# Mutations in a minibinder against an EVE domain protein

A tryptophan, set in a helix rich in acidic residues, is the landmark of this site on an EVE domain-containing protein from Hyphomicrobiales. Beside it lie strands bearing isoleucines and a histidine.

Target sequence: MKLYTFICKNKTNIWAGIGAGLWAVSDADPSIMKARRTRSYNIRPGNIGLIYCSDESSKSLTTPFIFVSAPDPEETEKDVWPEEWKMPFRIHPLGTPRKEWNAHEAAKALPFNTASQNTNVTSVFKAVGTAVFTPIEIGDEDWAMILDRLADKTSAGSK

Starting sequence of the 91-residue minibinder: LSIRGYESPAGQQAMLKFMESMGKKQPKLKELYEQIKAAYDEGGTLASPKAVKLIDEFIAELASDEKLIHSLNDDELKVLRMMILLVMKYS

Folding the sequences together gives this model.
């Protein structure tokens, strides 16, 4: 089971995606989009996603979710967000945007990064457009820490 | 019950009960549950290579059933997170 991280620059878009049970990725140059398409074929329901929120003041991890569908490589989502987003996929939240973990604190604490001592949190969490749909290989204690810290039920997941 | 309790007898019984309950709602999950239960009865644990592989398949099948995964309550989601951690530990 693999971790995928997704960049978002504003919290309103996080709430909108979680509320709609949907996520998607930014547009990019054709070569980058081709690479994203190839990687997307490895994504299955049951894989876990995590949001990397990067605004002017902070970088944080939030809202783990489980993939309900694979990304749709040919589709553009036009209705959930003010912007247009590519390759939409359906999700079920395992947490809430109200729960955040500072990315620098997470990078210090998570065992998968302690041996490298990498302090560049964008690199640690693959939070760049060229790495979209590239999985992060993390261990069992990393998963336990992420899910203990950030996982919770949301009202969108209850019926 | 902690999501880290996937090796405890109570945690493994909670996971078996959850998977049995989901199997009553969806035939493919029932087939997977029966194989997982057989592996558990044979080895005395869900923490075996055979059981862990089947539990990973169970998670994937459950997640792909959009109506079913959206119906899970707080307690069921906690058990699902425990199953995710078991698979991460032993896969």

All structures and binding effects here, however plausible, were predicted and not measured.

The binder's fifth helix lay against target Trp143 and Met1, while its third and fourth helices covered target Pro45, Ile66 and His92. Binder Arg4 formed salt bridges with target Glu141 and Asp148. Each mutant was made from, and compared with, the best design so far, called the reference.

## A10E

Binder Ala10, in the first helix, had no lasting contact with the target. Following A10E, the binder was predicted to bind about as strongly as before, and the reference was kept. The glutamate also found no partner, which probably explains its indifference.

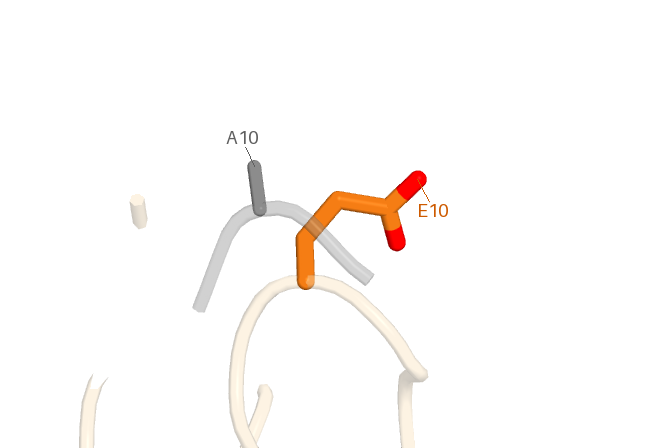
A10E, with the old side chain gray and the new one orange; target residues, blue in the close-ups, are too distant to appear. The close-ups each come from a single predicted structure, whose polar contacts are dashed; the text goes by what most predictions agree on, which may be fewer bonds.

## I69Y

Binder Ile69, in the fourth helix, rested on target Ile66 and His92. With I69Y, predicted binding was far looser. The mutant could not be placed with confidence, suggesting that a long, polar-tipped ring did not fit where a compact hydrocarbon had met the strands.

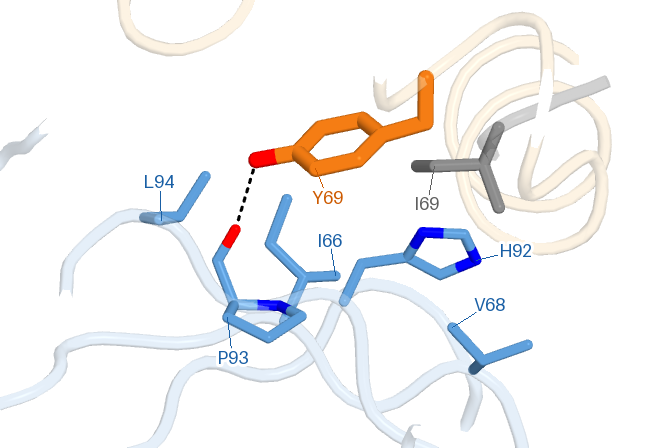
I69Y with target Ile66, Val68, His92, Pro93 and Leu94.

## H70A

Binder His70, in the same helix, lay against target His92 and hydrogen-bonded to it. In silico, H70A raised affinity, and this mutant became the reference. Alanine only grazed His92. Elsewhere, binder Asp74 gained contact with target Thr154, while binder Glu66 stopped packing against target Arg90. Alanine's strong preference for helices may have outweighed the lost bond.

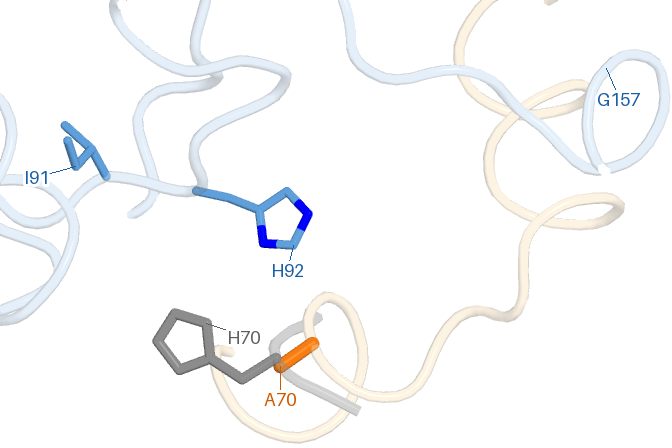
H70A with target Ile91, His92 and Gly157.

## K89H

Binder Lys89, late in the fifth helix, leaned on target Asp140. After K89H, the binder was expected to bind much more weakly. No reliable arrangement emerged. Histidine, shorter and mostly uncharged, was probably a poor substitute for a flexible cation beside a carboxylate.

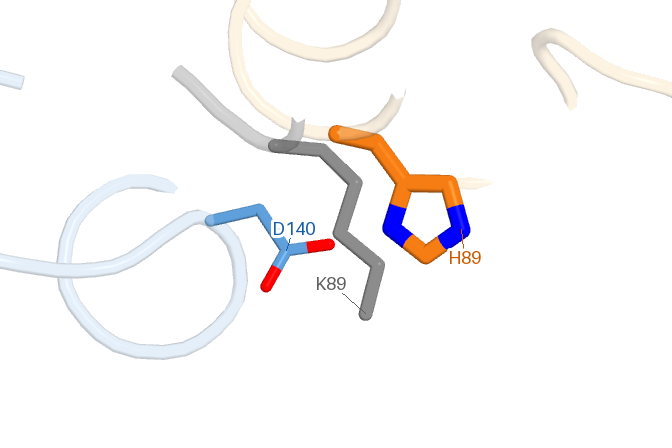
K89H with target Asp140.

## Y6F

Binder Tyr6, in the N-terminal loop, hydrogen-bonded to target Asp140. As for Y6F, the modelled hold on the target was far looser. Phenylalanine made no lasting contact. Binder Ile3, Leu77 and Leu85 lost contacts with target Ala144, Leu94 and Asp140, respectively, although binder Ala63 and Arg81 gained target Ile66 and Ala151. Since only a hydroxyl was removed, its bond likely helped seat the binder.

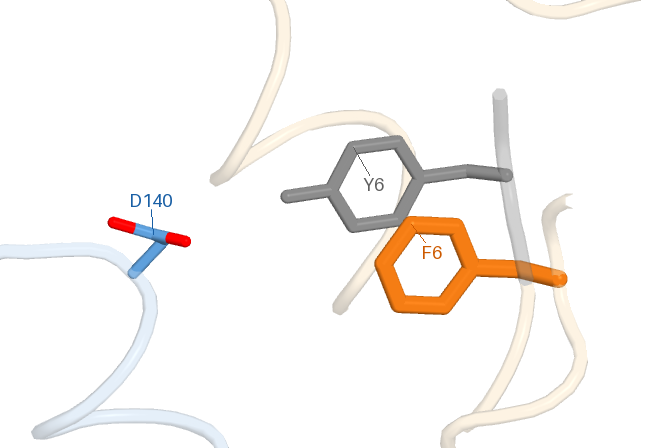
Y6F with target Asp140.

## R81D

Binder Arg81, in the fifth helix, lay against target Leu147 and Thr154. In the calculations, R81D sharply lowered affinity. The binder's position became uncertain. A short, negative side chain may have covered Leu147 poorly and been repelled by this acidic part of the target.

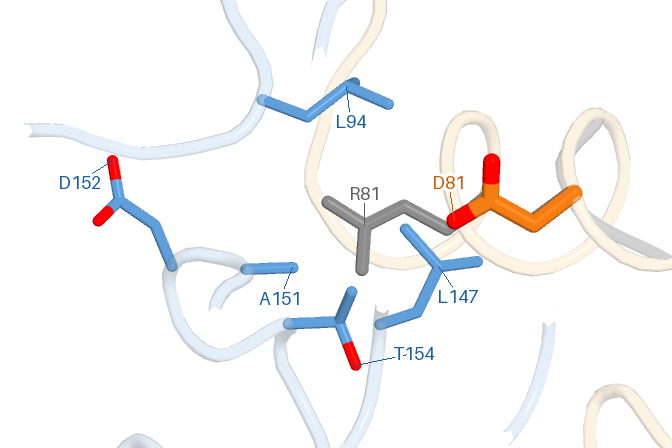
R81D laid onto the earlier design's pose, with target Leu94, Leu147, Ala151, Asp152 and Thr154.

## Y6R

Binder Tyr6 still held its hydrogen bond to target Asp140. Following Y6R, predicted binding was far weaker. No dependable complex was found. Arginine can pair with aspartate, but the failure of both replacements suggested a need for a hydroxyl held in place by a rigid ring.

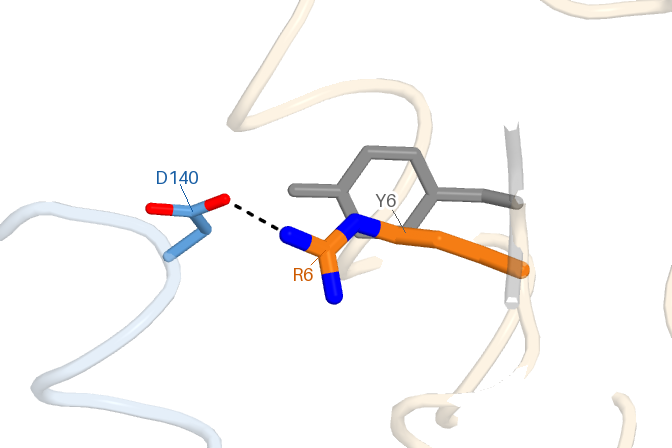
Y6R with target Asp140.

## A70N

Binder Ala70 only brushed target His92. With A70N, the binder was computed to bind about as tightly as the reference, which stayed. Asparagine restored a hydrogen bond to His92; binder Met88 gained target Gly139, and binder Ile59 lost target Met1. The bond apparently brought no net benefit, perhaps because asparagine suits a helix less well.

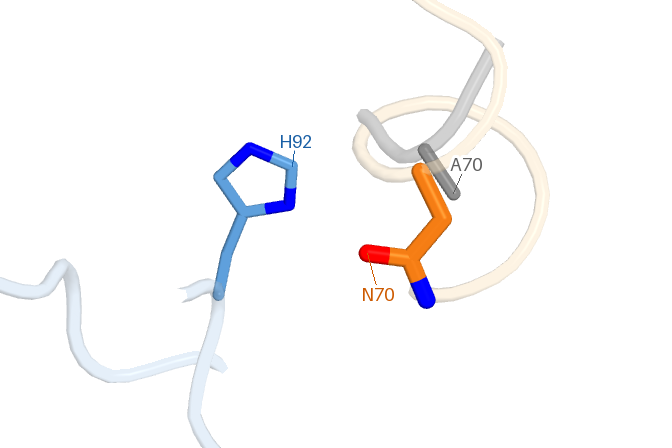
A70N with target His92.

## L85M

Binder Leu85, in the fifth helix, nestled against target Asp140, Trp143 and Ala144. In silico, L85M greatly reduced affinity. The mutant had no well-defined placement. Methionine is also hydrophobic, so its longer, more flexible shape was the likely problem.

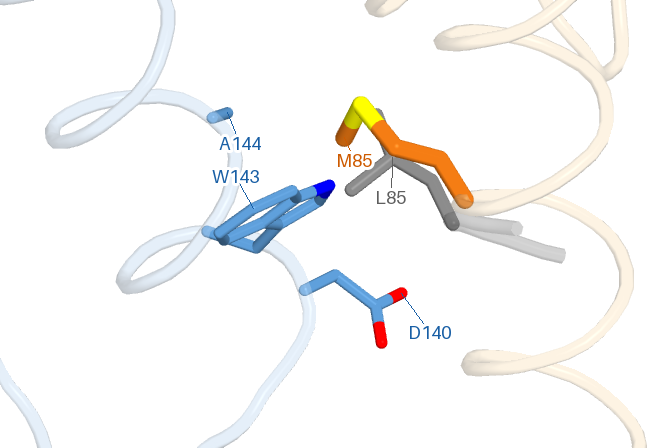
L85M with target Asp140, Trp143 and Ala144.

## D75R

Binder Asp75, early in the fifth helix, had no persistent partner on the target. After D75R, the binder was predicted to bind far more weakly. The complex could not be modelled confidently, and the contacts offered no explanation.

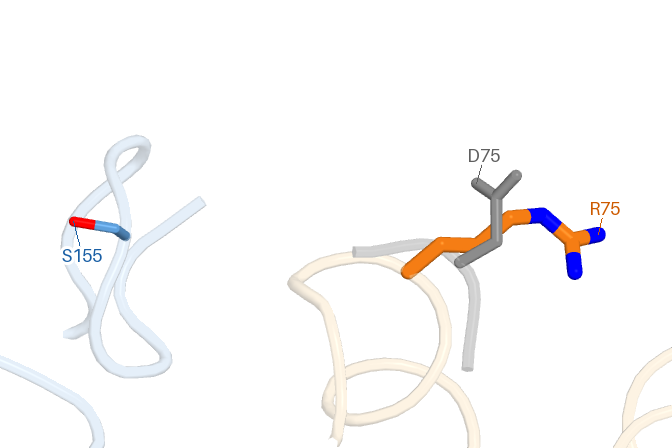
D75R with target Ser155.

## M88H

Binder Met88, in the fifth helix, reached target Met1, Ile48, Ile138, Asp140 and Trp143. For M88H, modelled binding was much looser. No trustworthy fit remained. A rigid, polar imidazole presumably could not mould itself to this largely nonpolar hollow as methionine had.

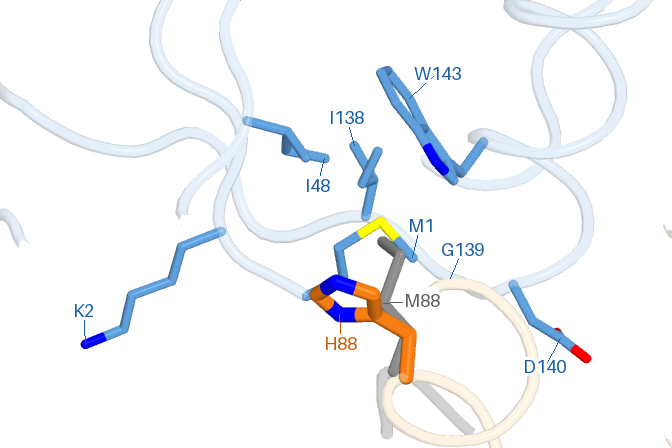
M88H with target Met1, Lys2, Ile48, Ile138, Gly139, Asp140 and Trp143.

## L85F

Binder Leu85 again started against target Asp140, Trp143 and Ala144. By calculation, L85F lowered affinity steeply. The binder's placement was unresolved. As with methionine, hydrophobicity seemed insufficient, and the ring was probably too bulky for the space.

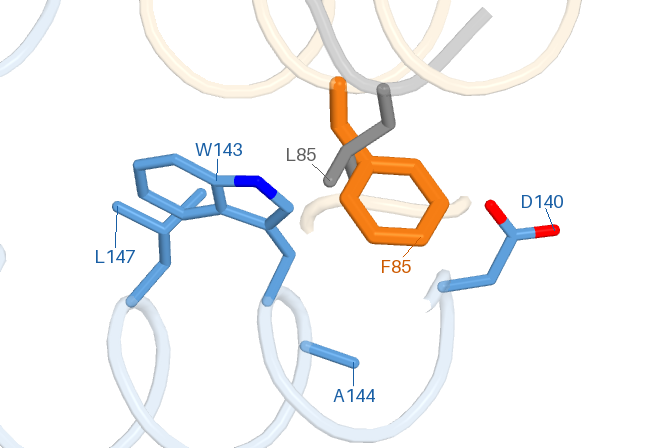
L85F with target Asp140, Trp143, Ala144 and Leu147.

## A70T

Binder Ala70 sat at the edge of target His92. Following A70T, the binder was expected to bind far more weakly. Threonine likewise just skimmed His92, and binder Ile59 lost target Met1. That loss had been tolerated with A70N, so the contacts explained little. Threonine's branching at the β-carbon may have strained the helix.

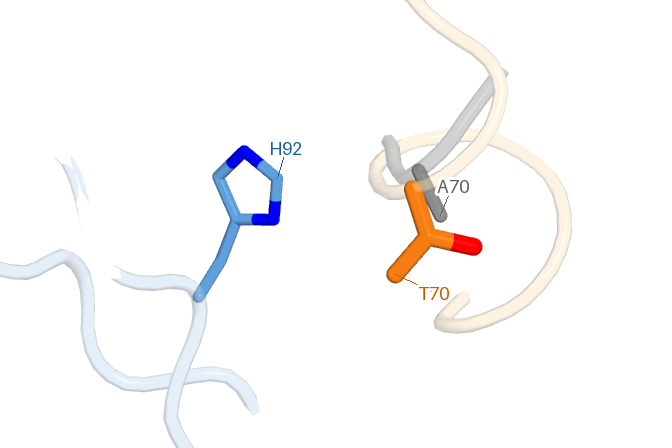
A70T with target His92.

## R81Q

Binder Arg81 rested on target Leu147 and Thr154. With R81Q, predicted binding was tighter, and this mutant, carrying H70A+R81Q, became the reference. Glutamine kept the Leu147 contact and hydrogen-bonded to target Trp143. Binder Ile84 also gained target Ile48, and binder Met88 gained target Gly139. Neutral and longer than aspartate, glutamine seemingly had the reach to bond without bringing negative charge to an acidic surface.

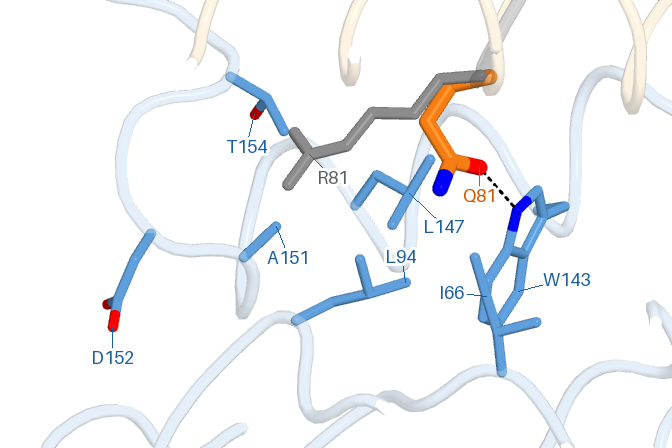
R81Q with target Ile66, Leu94, Trp143, Leu147, Ala151, Asp152 and Thr154.

## I3M

Binder Ile3, in the N-terminal loop, covered target Ala144 and Leu147. In silico, I3M cut affinity drastically. The mutant found no convincing orientation. Isoleucine's stiff, branched side chain may have steadied the loop on this nonpolar patch in a way methionine could not.

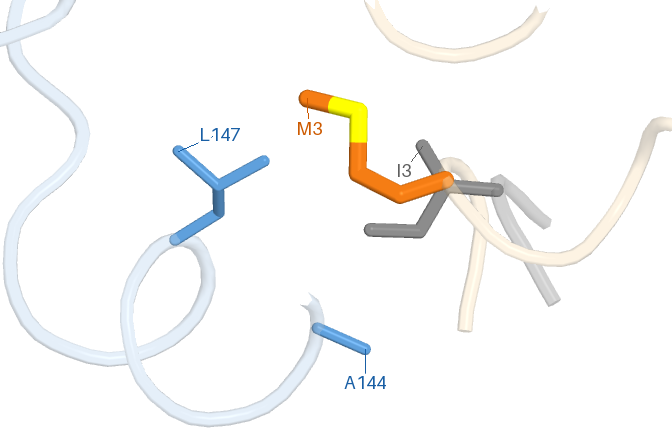
I3M with target Ala144 and Leu147.

## K78Y

Binder Lys78, in the fifth helix, made only glancing contact with target Thr154 and Gly157. After K78Y, computed binding was far weaker. The binding geometry became doubtful. Such faint contacts hardly accounted for this, though a ring may have crowded the target's C-terminal tail.

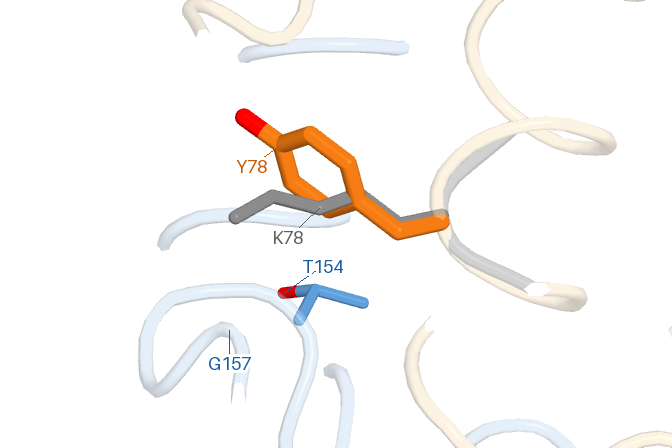
K78Y laid onto the earlier design's pose, with target Thr154 and Gly157.

## D75R

Binder Asp75 still lacked a lasting target contact, now in a reference containing Gln81. As for D75R on this background, the binder was predicted to bind about as tightly as the reference, which was retained. Arginine made no stable contact either. The earlier penalty might have depended on the positive charge of binder Arg81, or might have reflected variability in the predictions.

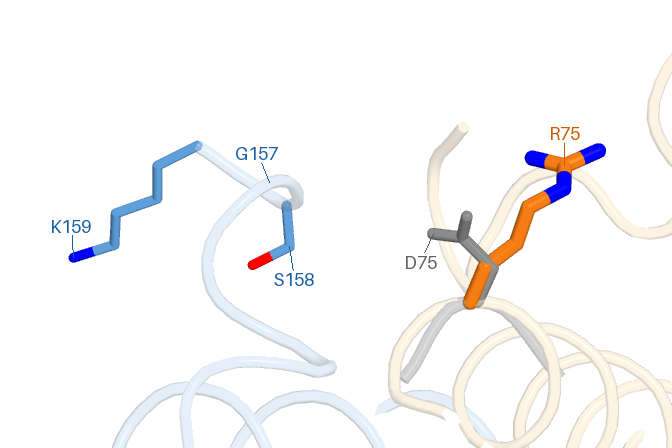
D75R with target Gly157, Ser158 and Lys159.

## L85I

Binder Leu85 remained against target Asp140, Trp143 and Ala144. In the calculations, L85I lowered affinity, and the reference stood. Isoleucine touched the same residues, so the identity of its partners did not explain the drop. Moving the branch nearer the backbone probably spoiled the fit, though less severely than methionine or phenylalanine had.

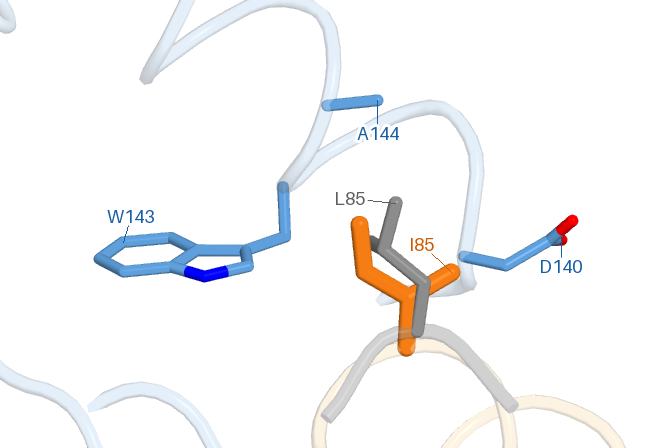
L85I with target Asp140, Trp143 and Ala144.

## The resulting design

The best design carried H70A+R81Q. Its interface was modelled with confidence, and it was predicted to bind far better than the starting binder.

Final sequence: LSIRGYESPAGQQAMLKFMESMGKKQPKLKELYEQIKAAYDEGGTLASPKAVKLIDEFIAELASDEKLIASLNDDELKVLQMMILLVMKYS

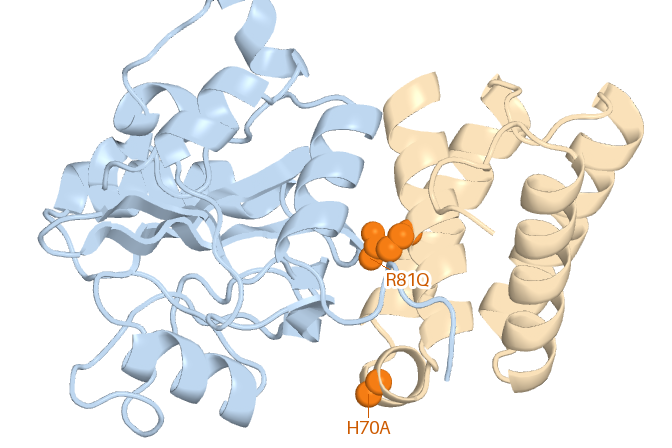
The final complex, with the target pale blue, the binder pale orange and the side chains changed by H70A+R81Q as orange spheres.

## What the predictions favored

Around target Trp143, the predictions favored closely fitted side chains from the binder's fifth helix: leucine at 85, pliable methionine at 88, and neutral, hydrogen-bonding glutamine at 81. Isoleucine was preferred at binder position 3, over target Ala144 and Leu147, and at 69, against target Ile66 and His92.

Target Asp140 was best served by the hydroxyl of binder Tyr6 and the long, positive Lys89. The salt bridges from binder Arg4 to target Glu141 and Asp148, and from binder Glu66 to target Arg90, were present in the final design but went untested. Binder position 70 needed no hydrogen bond, and alanine did as well as asparagine.

The predictions disfavored aromatic rings at binder positions 69, 78, 85 and 88, aspartate at 81 and threonine at 70. Even conservative hydrophobic swaps at 3 and 85 were penalized, suggesting that this target asks for the right shape as well as the right chemistry.